# Nanobody mutations against Aedes aegypti ferritin

A helical glutamate, met by both CDR1 and CDR2 of the starting nanobody, marked this site on ferritin, the iron-storage protein, from the mosquito Aedes aegypti. All structures and binding outcomes here were computed, not measured.

Target: MRPFFFFGVIAILLIYQETTRAQISEGELTDTPFFSRDCLAALHRQIVIHFDSSILYLKFAAYFAQETIDLPGFEKFFFHAADEEREKGIQLIEYALLRNLDPMDTNNFNLNYVYEMPHGLSGENALRVAIDQQNKVTKRLSELIKVCKEGNSDFYLGNHMGGDYLYMQHVKLRELDDRLNQLRQLMSVSRFGEFLYDKDHM

Starting nanobody: QVQLQESGGGLVQAGGSLRLSCAASGNTFGIRPMGWYRQAPGKEREFVAAITTIGITKYADSVKGRFTISRDNAKNTVYLQMNSLKPEDTAVYYCASLLLDYWGQGTQVTVSS

The predicted pose of the binder on its target:
């Protein structure tokens, strides 16, 4: 007898006749009857902005990896930043799957990264753009928290997960601000400041 | 491709404890949300517990307070600690990838009176 069944994945991938699968789902799998469409849409937008941010930072890493640019400190920093954003996007997808929610809006899942790279992107400009992007992520997260707490749509998402992610945003923004200020200070005393910062401090 | 191997099943007296393990390998994306299911003879497979990579958990009502799901991300292993076992917990327990529809072979848990 084959022990193989698809029931554990049905809620995630392909439930055409979900009514016959109600016995797979206990109270926790159906304990979000009040999950509002606004909260779900905010969750979808949050997932997208994390992946958009990941792609942006990956583009920065690729730029700094070029032989003619060769700033491996900035390359490593932005490659890591890209990984962190991708990880947050995936964690939100996992949460949606655990709650038996559609983790993405396939009709509107457009990784629309339209940022035109400045001709001759500097480490300073890359950090400024990253700060701007992370402020957008934080604003979107605050909107998610507000929408999902209102109407008791999803208290765990709005209060516990949102709070942890919001704390992480404040820590990341502080780090970015500190790095930008340090870079500018070094550049003010040396025309090689960007190279030295990349080598010694990134 | 994900490979899942359960272990730790066996025979235990009512009120006893067992710890199941599920060693996972392969596609690291596919093993992020993991769960345990069980199937008693003559019954349909039922959800037991699930866990995300950041430790968010969900339990079936029948096991809340008695079972604890956990994971070690460094070892790609998911655990199910089963305490205060009852004869009604007798089943084959399956580890599953919630994302990619992969299942282990199952491990037998038998709880005697």

Numbering is sequential along each chain, not by an antibody scheme. The glutamate, target Glu94, formed a salt bridge with binder Arg32 and hydrogen bonds with binder Thr53. Nearby, binder Ile56 lay against target Tyr95, Leu98, Tyr156 and Met161. Each variant was made from, and compared with, the best design so far, called the reference.

## Ala50→Val

Binder Ala50, in CDR2, grazed target Leu98. The valine form was predicted to perform far worse than the reference and was dropped. No reliable pose emerged, perhaps because a branched side chain lacked room.

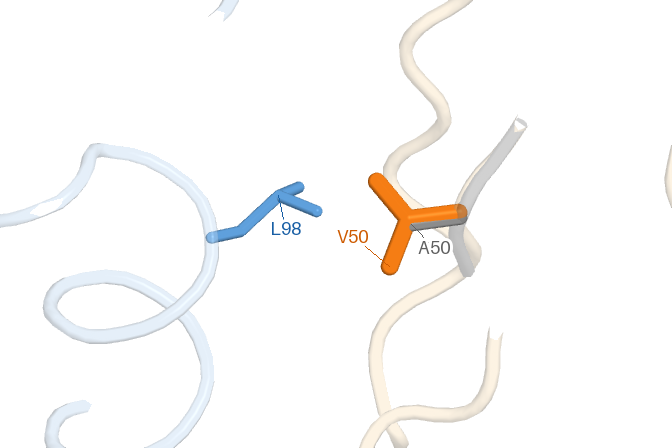
Ala50→Val on the reference pose beside target Leu98, with the old side chain gray, the new one orange and target residues blue. These views use one predicted model apiece and draw its polar contacts as dashes; a bond that most other predictions lack is treated as absent in the text.

## Arg32→Phe and Tyr59→Asn

Binder Arg32, in CDR1, formed salt bridges with target Glu87 and Glu94 and touched Ile90, while binder Tyr59, in CDR2, rested on target Glu28. Calculations indicated that the pair strongly disfavored complex formation, and it was discarded. No dependable pose remained. Losing the charge pairing was a plausible cause, though neither mutation was tested alone.

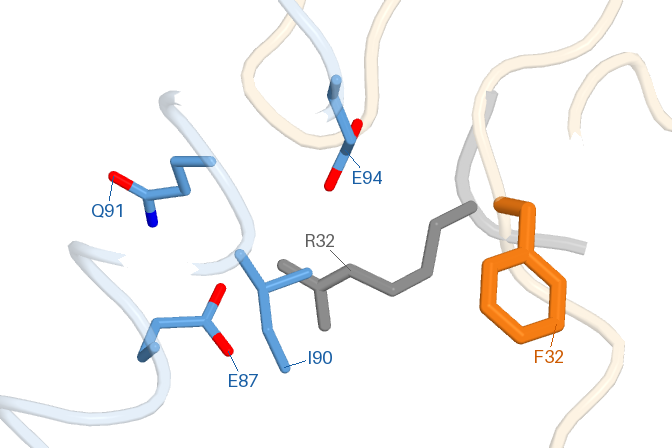
Arg32→Phe on the reference pose, with target Glu87, Ile90 and Glu94.

## Thr52→Arg

Binder Thr52, in CDR2, sat against target Glu94 and Leu98. Arginine produced much weaker predicted binding and was not kept. The complex could not be modelled confidently; despite the nearby acid, arginine was probably too long for this spot.

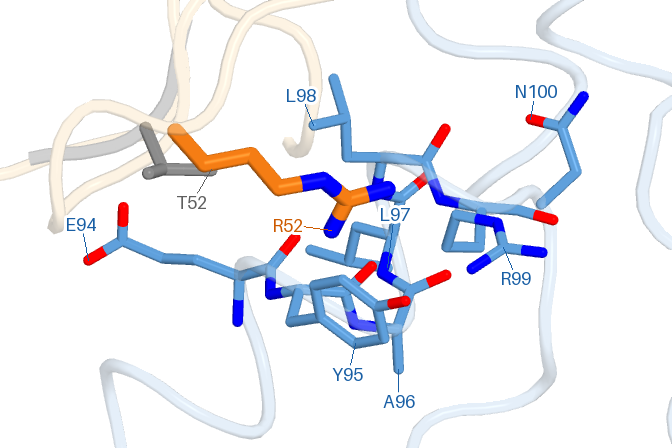
Thr52→Arg on the reference pose, near target Glu94, Tyr95 and Leu98.

## Ile54→Asn

Binder Ile54, in CDR2, leaned on target Gln91. The asparagine form performed far worse in the model and was set aside. It had no convincing pose, suggesting that nonpolar packing mattered even against a polar residue.

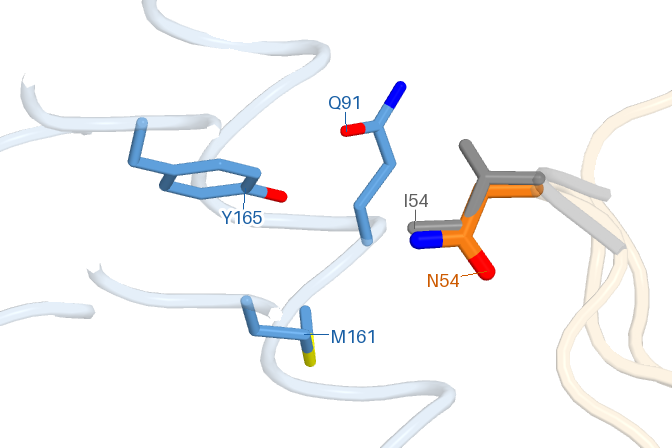
Ile54→Asn on the reference pose, with target Gln91, Met161 and Tyr165.

## Ala50→Arg

Binder Ala50, at the edge of target Leu98, became arginine. Calculations indicated that this strongly disfavored the complex, so alanine stayed. As with valine, no reliable pose was found, consistent with limited space.

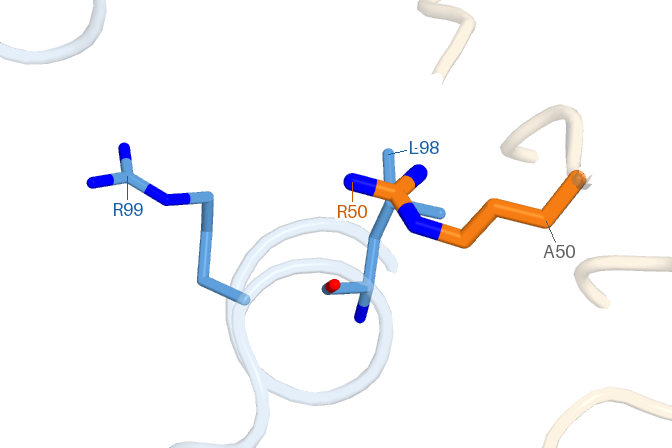
Ala50→Arg on the reference pose, near target Leu98 and Arg99.

## Leu99→Tyr

Binder Leu99, in CDR3, brushed target Leu97. Tyrosine gave much weaker predicted binding and was dropped. No trustworthy pose resulted. The ring may have been too bulky, but the slight original contact explained little.

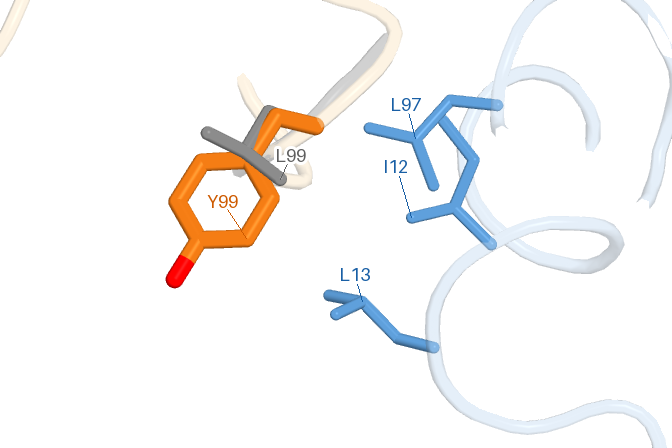
Leu99→Tyr on the reference pose, with target Ile12, Leu13 and Leu97.

## Thr52→Ile and Thr53→Ser

In CDR2, binder Thr52 touched target Glu94 and Leu98, while binder Thr53 packed against Glu94 and hydrogen-bonded to it through backbone and side chain. This form was predicted to perform far better and became the reference.

The pose shifted. Ile52 retained the old contacts and added target Tyr95, Ser53 kept the hydrogen bonds without the packing, and binder Thr57 gained a hydrogen bond to the backbone of target Gly27. Isoleucine plausibly suited the nonpolar tyrosine and leucine surface, but this variant could not divide the credit.

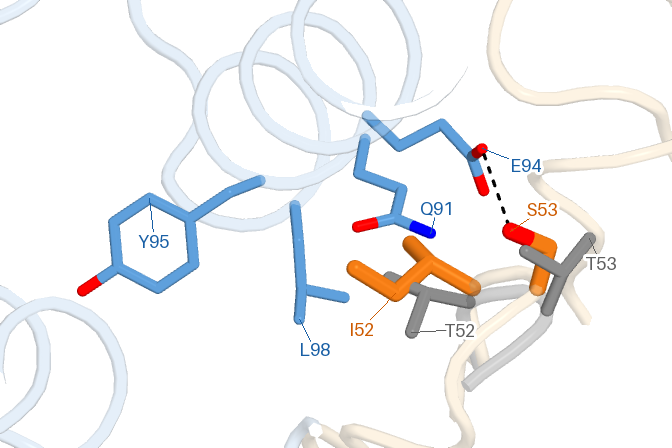
Thr52→Ile and Thr53→Ser, with the old binder laid onto the new pose, near target Gln91, Glu94, Tyr95 and Leu98.

## Pro33→Ala

Binder Pro33, in CDR1, lay against target Glu94. Calculations indicated that alanine favored complex formation, and it joined the reference. Ala33 kept the contact, and binder Leu99 now reached Glu94 too. Removing the ring may have let CDR1 and CDR3 settle around the glutamate.

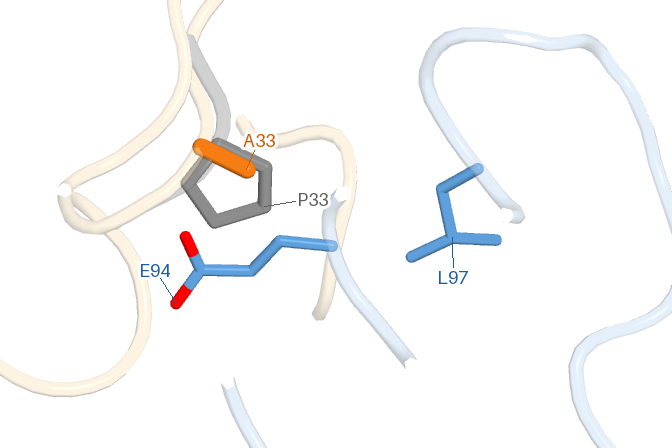
Pro33→Ala beside target Glu94 and Leu97.

## Thr57→Asn

Binder Thr57, in CDR2, made backbone-to-backbone hydrogen bonds with target Gly27 and Leu29. Asparagine produced much weaker predicted binding and was discarded. The pose moved, Asn57 held no stable contact, and binder Ile56 lost its packing on target Leu29. Separation from this target loop was the likely cost, though why a side-chain change broke backbone bonds was unclear.

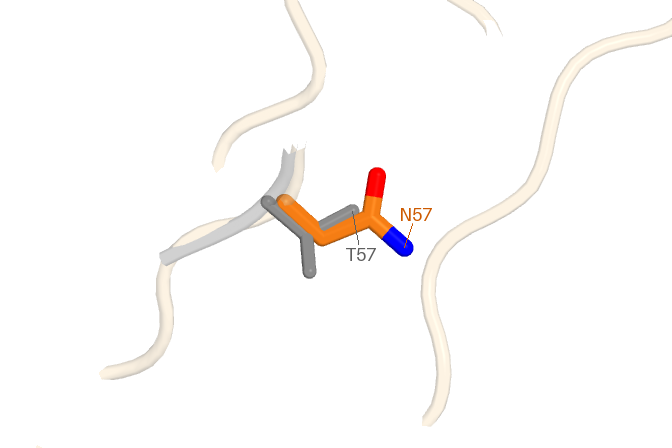
Thr57→Asn, with the old binder laid onto the new pose and no target residue close enough to draw.

## Lys58→Arg and Leu100→Thr

Binder Lys58, in CDR2, packed against target Leu98 and hydrogen-bonded to its backbone; binder Leu100, in CDR3, had no lasting target contact. The modelled variant performed on a par with the reference, which stood. Arg58 preserved both interactions and added target Leu29, while Thr100 stayed off the interface. Either long, basic side chain apparently served at 58.

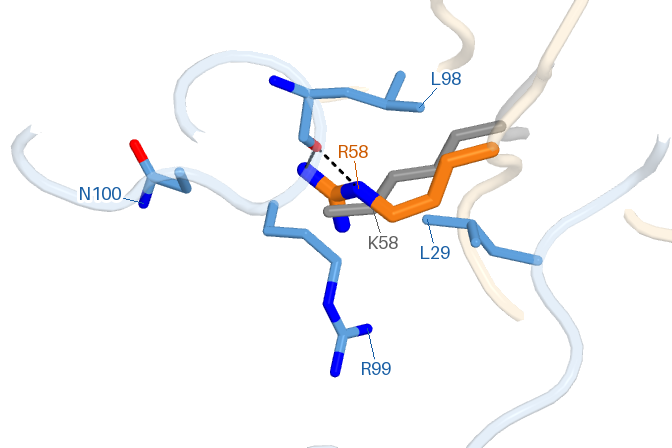
Lys58→Arg near target Leu29, Leu98, Arg99 and Asn100.

## Ser53→Thr

Binder Ser53, hydrogen-bonded to target Glu94, reverted to threonine. Calculations indicated that this strongly disfavored the complex, so serine stayed. Thr53 kept the bonds and regained its packing, but the pose shifted and binder Leu99 left Glu94. The extra methyl probably disturbed the seating. This isolated serine's value alongside Ile52 and Ala33.

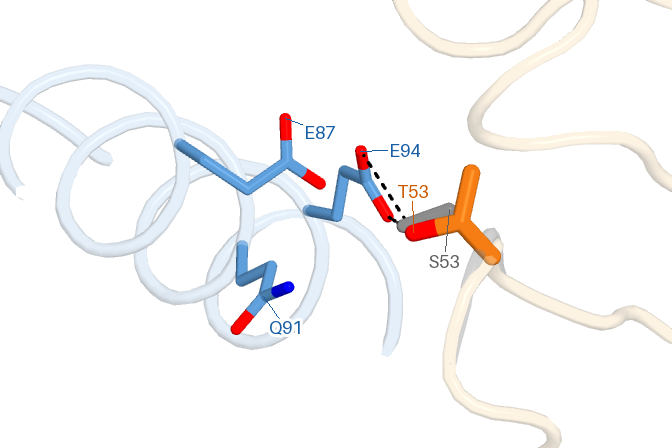
Ser53→Thr near target Glu87, Gln91 and Glu94.

## Thr57→His

Binder Thr57, paired through its backbone with target Gly27 and Leu29, became histidine. Predicted binding was essentially unaltered, and threonine was retained. His57 kept the pairing, added a hydrogen bond to the Gly27 backbone and touched target Glu28, while binder Leu99 lost Glu94. Taken with asparagine, this suggested that preserving the backbone pairing mattered more than side-chain size.

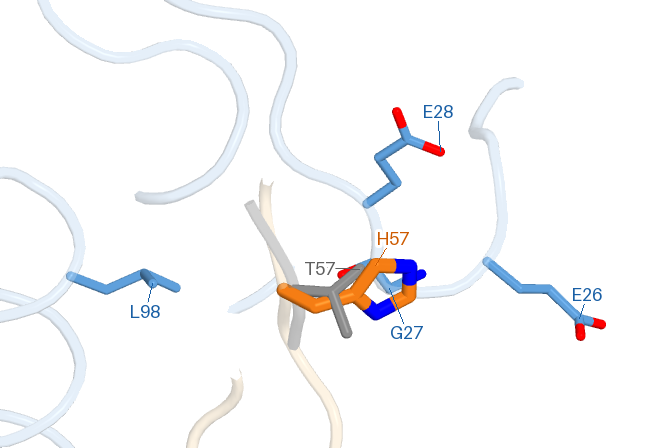
Thr57→His with target Glu26, Gly27, Glu28 and Leu98.

## Ile52→Tyr

Binder Ile52 nestled against target Glu94, Tyr95 and Leu98. The tyrosine form was predicted to perform far worse and was dropped. Like arginine here, it yielded no reliable pose, pointing to a size limit.

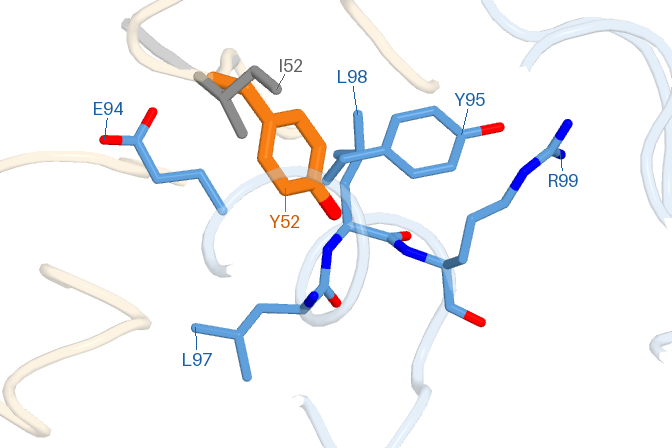
Ile52→Tyr on the reference pose, near target Glu94, Tyr95 and Leu98.

## Ile52→Asn and Gly55→Lys

Binder Ile52 covered target Glu94, Tyr95 and Leu98, and binder Gly55, also in CDR2, skimmed target Glu26 and Gly27. Calculations indicated that the pair strongly disfavored the complex, and it was set aside. No credible pose emerged. Either an amide on the nonpolar patch or the loss of glycine's flexibility could have been responsible.

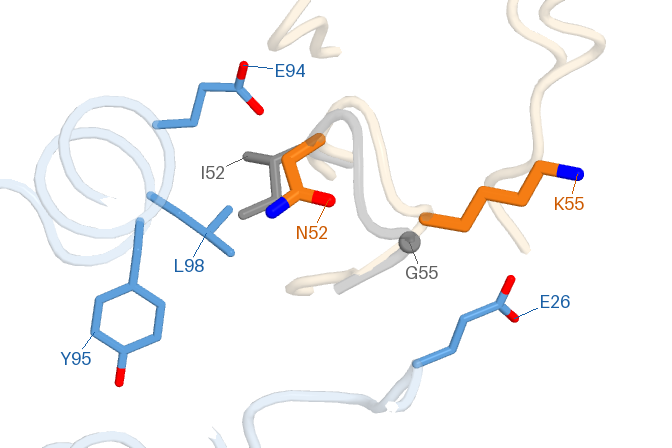
Ile52→Asn and Gly55→Lys on the reference pose, with target Glu26, Glu94, Tyr95 and Leu98.

## Gly55→Asp and Leu99→Met

Binder Gly55 lightly touched target Glu26 and Gly27, while binder Leu99 packed against target Glu94 and Leu97. The pair produced much weaker predicted binding and was discarded. The model found no dependable pose. Aspartate might have repelled Glu26 or strained the loop, but methionine's share was unknown.

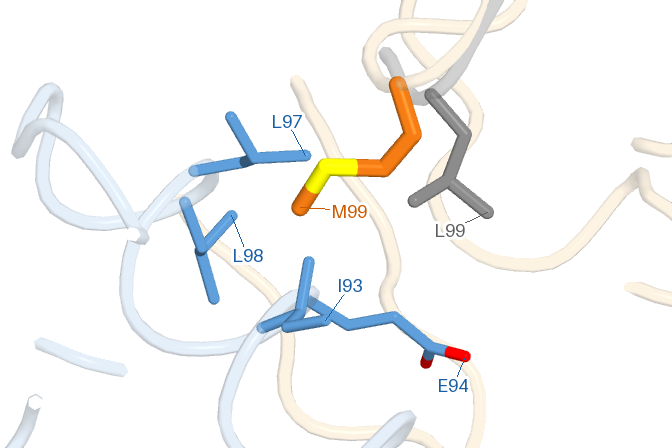
Leu99→Met on the reference pose, near target Ile93, Glu94, Leu97 and Leu98.

## Ala33→Leu and Ile54→Val

Binder Ala33 touched target Glu94, and binder Ile54 touched target Ile24 and Gln91. This form performed far worse in the model and was not kept. In a shifted pose, Leu33 met target Leu97 instead, and Val54 held only Gln91. Binder Ile56 lost target Leu29, and binder Leu99 lost Glu94 and Leu97. Crowding at 33, shorter reach at 54, or both could have unseated the loops.

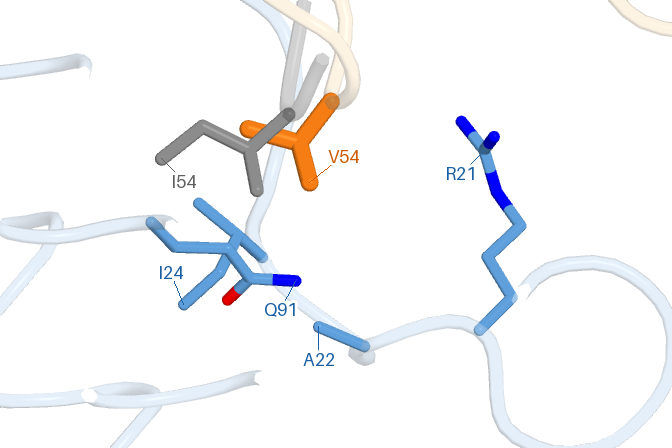
Ile54→Val, with the old binder laid onto the new pose, near target Ile24 and Gln91.

## Ala33→Asn

Binder Ala33, against target Glu94, became asparagine. Calculations indicated that this strongly disfavored the complex, so alanine stayed. No reliable pose was found. Together with proline and leucine, this suggested a preference for a small nonpolar residue.

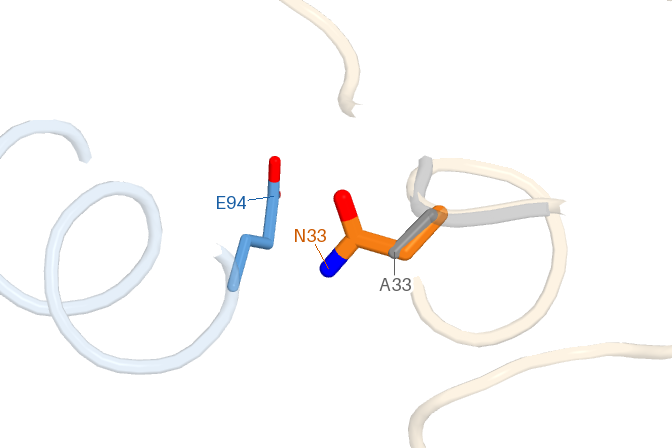
Ala33→Asn on the reference pose, beside target Glu94.

## The resulting design

The best design carried Pro33→Ala, Thr52→Ile and Thr53→Ser. It was predicted to bind far better than the starting nanobody, with a confidently modelled interface.

Final nanobody: QVQLQESGGGLVQAGGSLRLSCAASGNTFGIRAMGWYRQAPGKEREFVAAIISIGITKYADSVKGRFTISRDNAKNTVYLQMNSLKPEDTAVYYCASLLLDYWGQGTQVTVSS

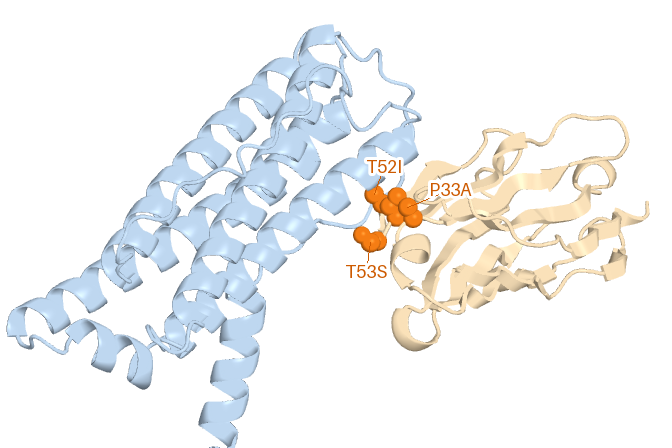
The final complex, with the target pale blue, the binder pale orange and side chains that differ from the start as orange spheres.

## What this target wants

The predictions favored a close fit around target Glu94: binder Arg32 pairing with it and Glu87, Ser53 supplying hydrogen bonds without a methyl group, and a small Ala33 leaving room for Leu99. Beside it, they favored compact aliphatic side chains, with binder Ile52 on target Tyr95 and Leu98, and binder Ile54 on target Ile24 and Gln91, although Ile52 was never introduced alone. Binder Phe29 on target Ile90, and binder Ile56 on target Leu29, Leu98, Tyr156 and Met161, added hydrophobic contacts but were never varied.

Along the target loop, the models favored backbone pairing of binder position 57 with Gly27 and Leu29, which threonine and histidine both allowed. Lysine or arginine at binder position 58 reached the target Leu98 backbone.

The predictions argued against larger residues at binder position 50, arginine or tyrosine at 52, threonine at 53, tyrosine at 99, and asparagine at 33, 54 or 57. Keeping binder Arg32, Gly55 and Tyr59 looked prudent, though each was changed only in a pair. Added contacts alone did not ensure better predicted binding.